# Reading a minibinder's interface with a ChsH2 zinc ribbon protein

A tryptophan followed by two prolines marks one loop of the binding site on this target, a ChsH2 rubredoxin-like zinc ribbon domain-containing protein from Nitrososphaerota. Much of the remaining site consists of strands bearing both nonpolar and charged side chains.

Target sequence: MSIFEVELKKGKFVIPECLTCKDVVWPPSDYCSLCFGKVNWRKSDGIGKILEYSKKGNIFFCLAEFEKKIRIMGTLQVYSNQPEIGKKVKLDTCKVDGRNYNFTMTLV

Starting minibinder, 89 residues: GERRVRARLYDQRRNRLYENVRVFFYDDGSMIIEFDGLRLELTPDEDRDDDYFRARLEGDDREGRAIAFADAVVIENFDNNYFLMPPRN

Each trial applied one or two swaps to the baseline, the best binder so far. All structures and outcomes were computed, and none was confirmed by experiment.

## 1. Phe69 to Glu

The takeaway for Phe69 to Glu was that predicted binding deteriorated sharply. From a binder strand, the ring had rested against the target's Ser54, Lys55, Lys56, Ile59 and Phe61. The glutamate variant could not be placed reliably, which suggested that a negative charge near the lysines was no substitute for a broad nonpolar surface.

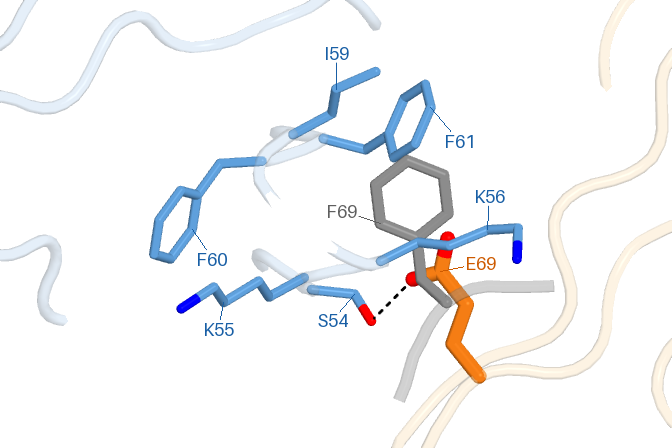
Phe69 to Glu, with the old side chain gray, the new one orange, and target residues including Lys56, Ile59 and Phe61 blue. Dashes in these pictures mark polar contacts in a single prediction; a bond that most other predictions lack is treated as absent in the text.

## 2. Leu17 to Gln and Ile67 to Arg

Leu17 to Gln with Ile67 to Arg made the design a far worse binder in the prediction, with no dependable docking position. Both sat on strands, Leu17 grazing the target's Arg71 and Ile67 leaning on its Lys56. Arginine may have repelled that lysine, but the two swaps could not be separated.

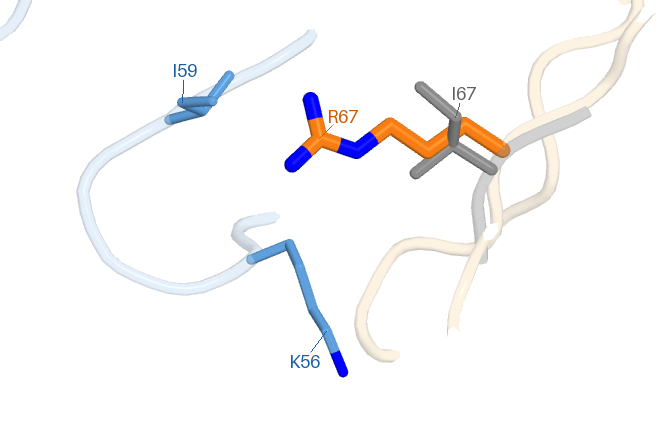
Ile67 to Arg beside target Lys56 and Ile59.

## 3. Asp51 to Leu

Once Asp51 to Leu was introduced, the modelled interaction weakened greatly and its geometry became uncertain. This loop aspartate had formed a salt bridge, a pairing of opposite charges, with the target's Lys56. Uncharged leucine could not replace it, which probably accounted for the loss.

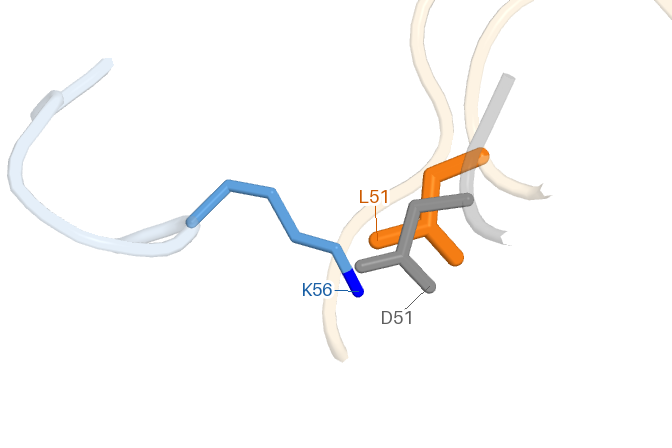
Asp51 to Leu beside target Lys56.

## 4. Arg14 to Ile

The Arg14 to Ile variant was expected to bind about on par with the baseline. Either side chain at this loop position only skimmed the target's Pro27. The binder's neighbouring Arg13 stopped resting on target Tyr101 at little apparent cost, and the swap was not kept.

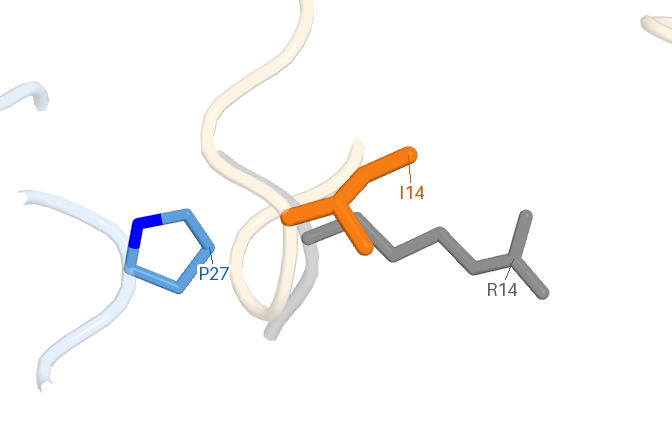
Arg14 to Ile near target Pro27.

## 5. Val74 to Leu

With Val74 to Leu, the complex was predicted to form far less readily. Valine had reached from a strand to the target's Phe61. Leucine is also nonpolar, but it is longer and less suited to strands, so shape may have mattered; no trustworthy arrangement emerged to check this.

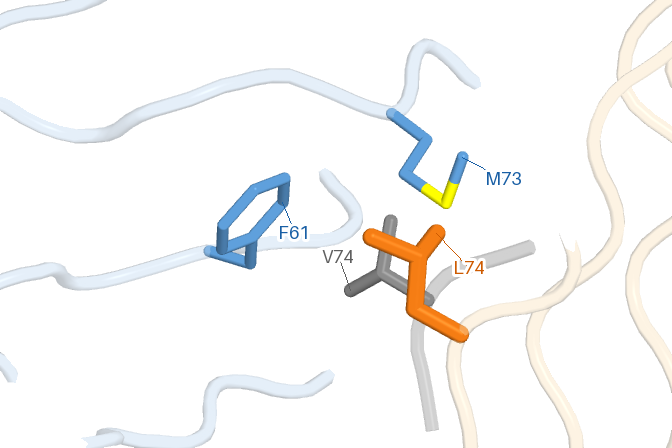
Val74 to Leu with target Phe61 and Met73.

## 6. Gln12 to Trp and Val74 to Asp

Under Gln12 to Trp plus Val74 to Asp, the computed interaction was strongly disfavoured, leaving the binder's placement unresolved. Gln12, in a loop, had hydrogen-bonded to the target backbone at Met73 and Tyr101. Losing those bonds, or putting a charge against the target's Phe61, could each have been responsible.

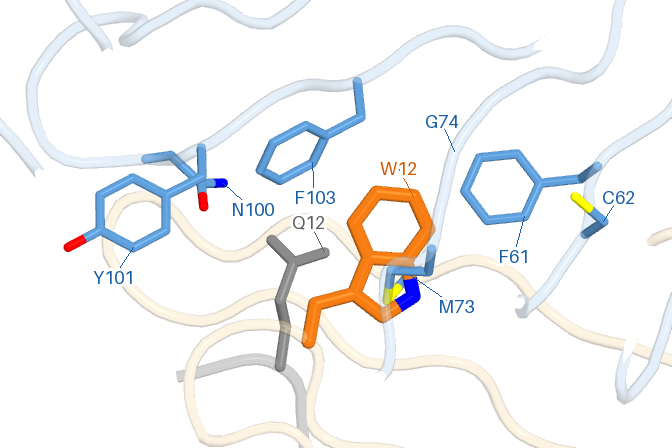
Gln12 to Trp laid onto the earlier design's pose, with target residues including Met73, Tyr101 and Phe103.

## 7. Ile67 to Lys and Asp71 to Asn

For Ile67 to Lys with Asp71 to Asn, the takeaway was a steep fall in predicted binding, without a convincing complex. Like arginine earlier, lysine at 67 may have repelled the target's Lys56. However, the binder's loop residue Asp71 had hydrogen-bonded to target Ser54, and neutral asparagine might have done so less well.

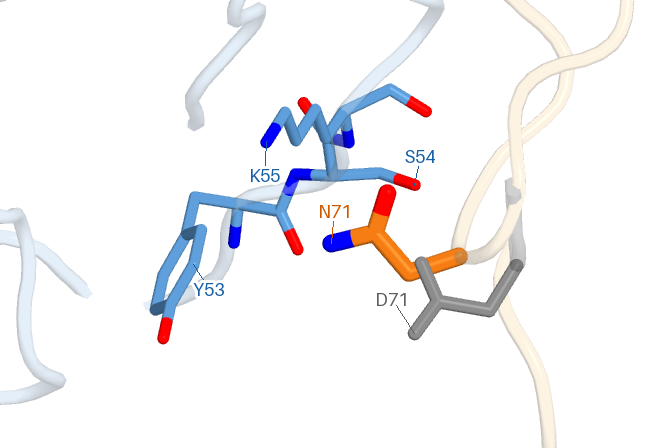
Asp71 to Asn laid onto the earlier design's pose, beside target Tyr53, Ser54 and Lys55.

## 8. Tyr52 to Arg and Tyr82 to Glu

Tyr52 to Arg and Tyr82 to Glu made modelled binding much worse and the orientation unreliable. Of these strand residues, Tyr52 had lain against the target's Lys56, while Tyr82 hardly reached its Met73. Positive charge near Lys56 was again a plausible cause, though it was never tested alone.

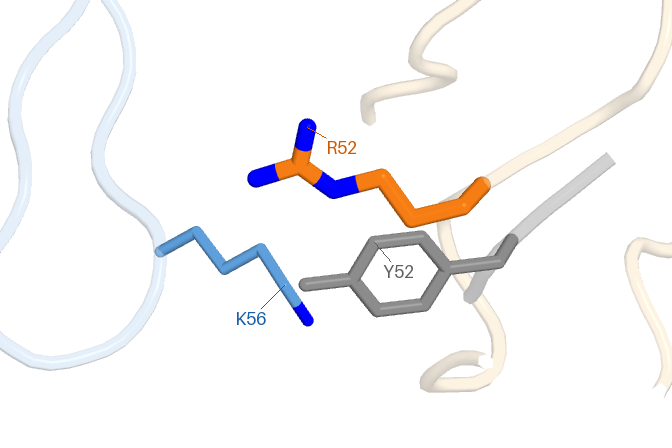
Tyr52 to Arg laid onto the earlier design's pose, next to target Lys56.

## 9. Leu17 to Lys

Once Leu17 to Lys was in place, the predicted interaction weakened severely. A marginal contact with the target's Arg71 became a close approach of two positive charges, so repulsion may have contributed here. Elsewhere, binder Phe83 gained contact with target Glu52, but binder Asp79 and Met85 no longer rested on target Arg99 and Leu63, respectively.

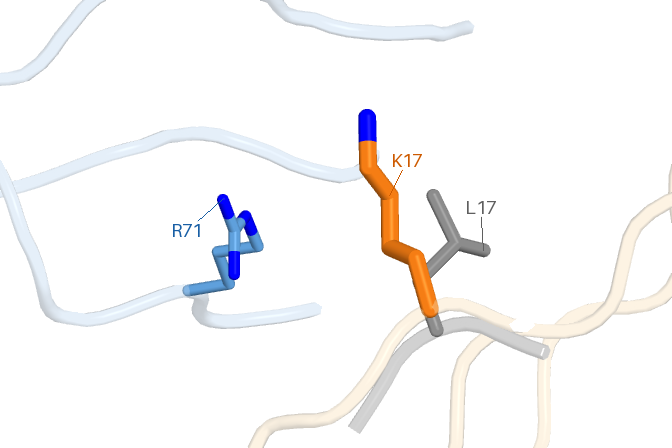
Leu17 to Lys near target Arg71.

## 10. Met85 to His

The Met85 to His variant was expected to bind far more weakly than the baseline, and its position was poorly defined. The flexible strand methionine had fitted against the target's Glu52 and Leu63, a surface that a rigid, more polar ring perhaps could not follow. The starting design remained the baseline.

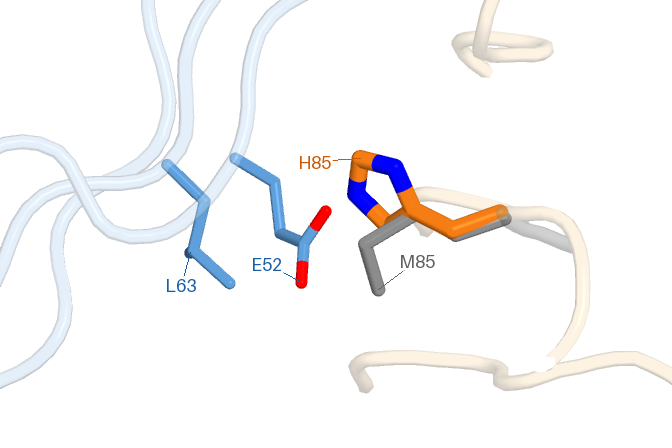
Met85 to His laid onto the earlier design's pose, with target Glu52 and Leu63.

## 11. Asn15 to Phe

With Asn15 to Phe, the complex was predicted to form far more readily. This strand asparagine had touched the target's loop tryptophan, Trp26, and hydrogen-bonded to the target backbone at Lys69 and Arg71. Phenylalanine gave up those bonds and settled among the target's Phe4, Trp26, Pro27, Pro28 and Tyr101.

Aromatic rings fit well against prolines and other aromatics, so shielding this patch from water probably outweighed the lost bonds. Binder Gln12, Arg13 and Asn81 also gained close contact with target Phe103, Arg99 and Asn100, respectively. This variant became the baseline.

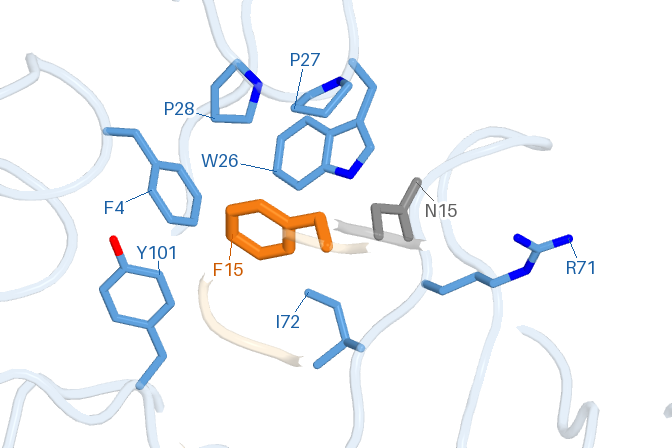
Asn15 to Phe among target residues including Phe4, Trp26, Pro27, Pro28 and Tyr101.

## 12. Gln12 to Trp

Under Gln12 to Trp alone, the modelled interaction was heavily disfavoured. Tryptophan reached the target's Phe4, Ile72 and Phe103 but forfeited glutamine's bonds to the target backbone. The binder's Asn81 also lost hydrogen bonds to target Tyr101 and Asn102. Bulk apparently disrupted a polar network here, and glutamine stayed.

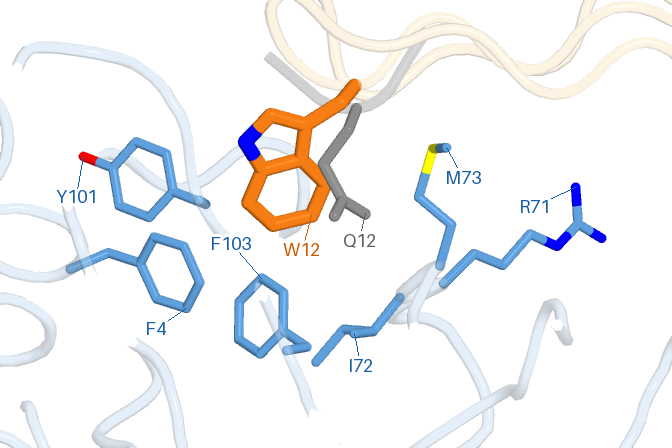
Gln12 to Trp with target residues including Phe4, Ile72, Met73 and Phe103.

## 13. Ala70 to Asp

The takeaway for Ala70 to Asp was that predicted binding improved. This loop position kept its backbone hydrogen bonds to the target's Ser54 and Lys55 and now also lay against Lys55. The added contact and complementary charge may both have helped, although no salt bridge appeared. The swap joined the baseline.

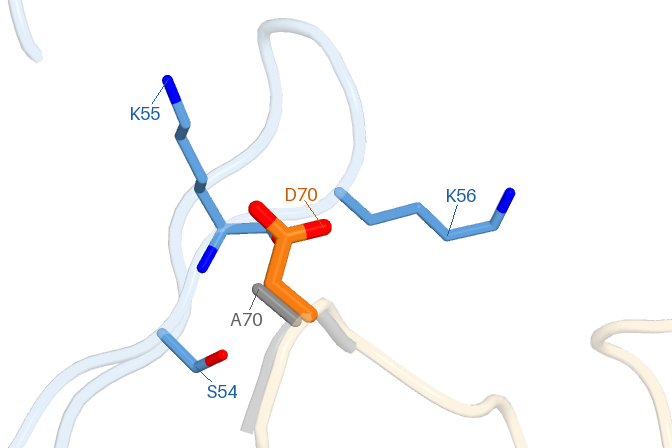
Ala70 to Asp beside target Ser54, Lys55 and Lys56.

## 14. Ala72 to Leu and Asn77 to Gln

Ala72 to Leu and Asn77 to Gln, on one strand, made computed binding far worse. Alanine had scarcely met the target's Ser54, whereas leucine pressed against Ser54, Phe61 and Met73. Binder position 77 lost its backbone hydrogen bond to target Asn100, and binder Asp71 lost a bond to Ser54. Crowding was possible, but neither swap was isolated, and both were dropped.

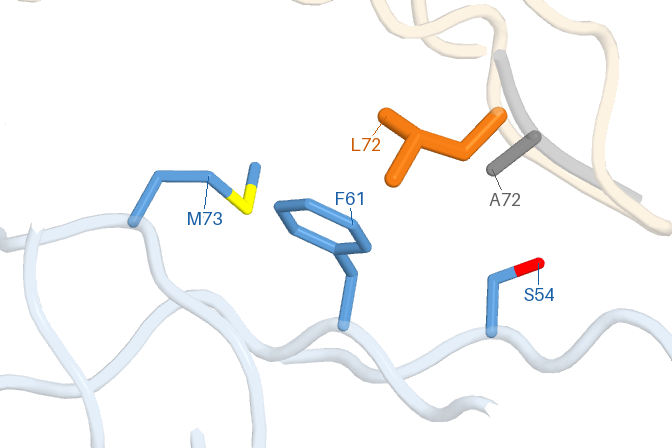
Ala72 to Leu with target Ser54, Phe61 and Met73.

## 15. Glu76 to Ser and Phe83 to Glu

Once Glu76 to Ser and Phe83 to Glu were introduced on their strands, the predicted interaction weakened drastically. Phe83 had covered the target's Phe61, Cys62, Leu63 and Met73, while Glu76 only brushed its Asn100. The binder now docked differently, with Glu83 hydrogen-bonded to target Trp26. A charge facing the nonpolar patch might explain this, though the serine could have contributed. Neither swap was kept.

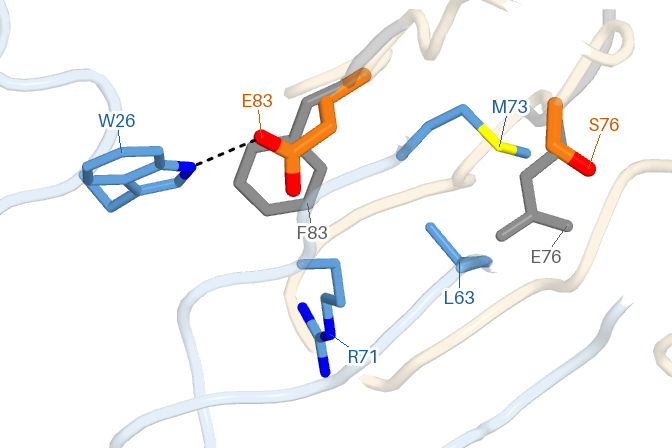
Phe83 to Glu and Glu76 to Ser, with the old binder laid onto the new pose near target Trp26, Leu63, Arg71 and Met73.

## 16. Leu57 to Phe and Asn77 to Thr

The variant carrying Leu57 to Phe and Asn77 to Thr was expected to bind more strongly than the baseline. Position 57 made no consistent target contact before or after, and Thr77 preserved the backbone bond to target Asn100. Binder Gln12 lost its hydrogen bond to target Tyr101, and binder Asp79 a salt bridge to target Arg99, so the contacts did not explain the gain. Both new residues suit strands and might have steadied the binder. Both were kept.

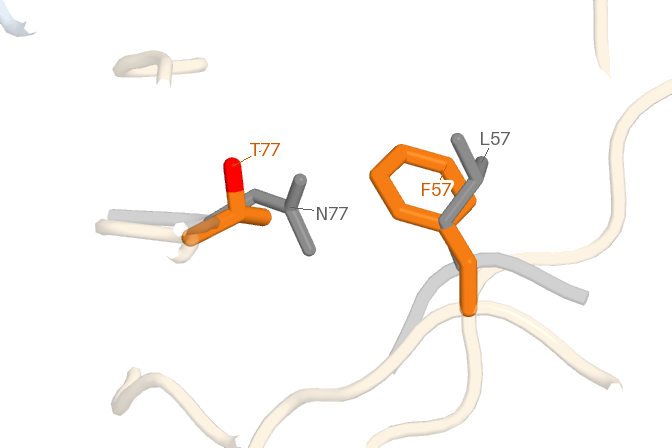
Asn77 to Thr and Leu57 to Phe, with no target residue close enough to be drawn.

## The resulting design and what the target wants

The best design combined Asn15 to Phe, Leu57 to Phe, Ala70 to Asp and Asn77 to Thr. It was predicted to bind far better than the start, through a confidently modelled interface.

Final sequence: GERRVRARLYDQRRFRLYENVRVFFYDDGSMIIEFDGLRLELTPDEDRDDDYFRARFEGDDREGRAIAFDDAVVIETFDNNYFLMPPRN

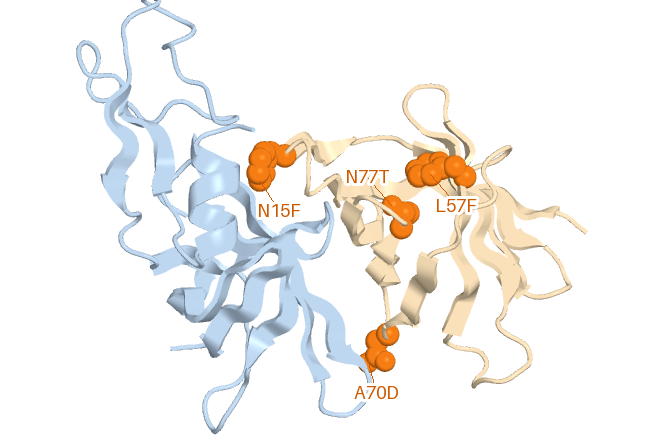
The whole final complex, with the target pale blue, the binder pale orange, and side chains that differ from the start as orange spheres.

The predictions favoured aromatic rings at three binder positions: 15 beside the target's Trp26 and prolines, 69 against its Ile59 and Phe61, and probably 83 over its Leu63 and Met73. Nearby, they preferred compact valine at 74 and flexible methionine at 85. Among polar residues, they favoured aspartates at 51 and 70 facing target Lys56 and Lys55, and glutamine at 12 bonding to the target backbone. Binder Phe57 and Thr77 were supported only as a pair.

The same predictions argued against positive charge near the target's Arg71 and extra bulk at binder positions 12 and 74. Less certainly, because those swaps came in pairs, they also discouraged positive charge beside the target's Lys56 and acidic side chains at binder positions 74 and 83, which faced the target's nonpolar strand surface.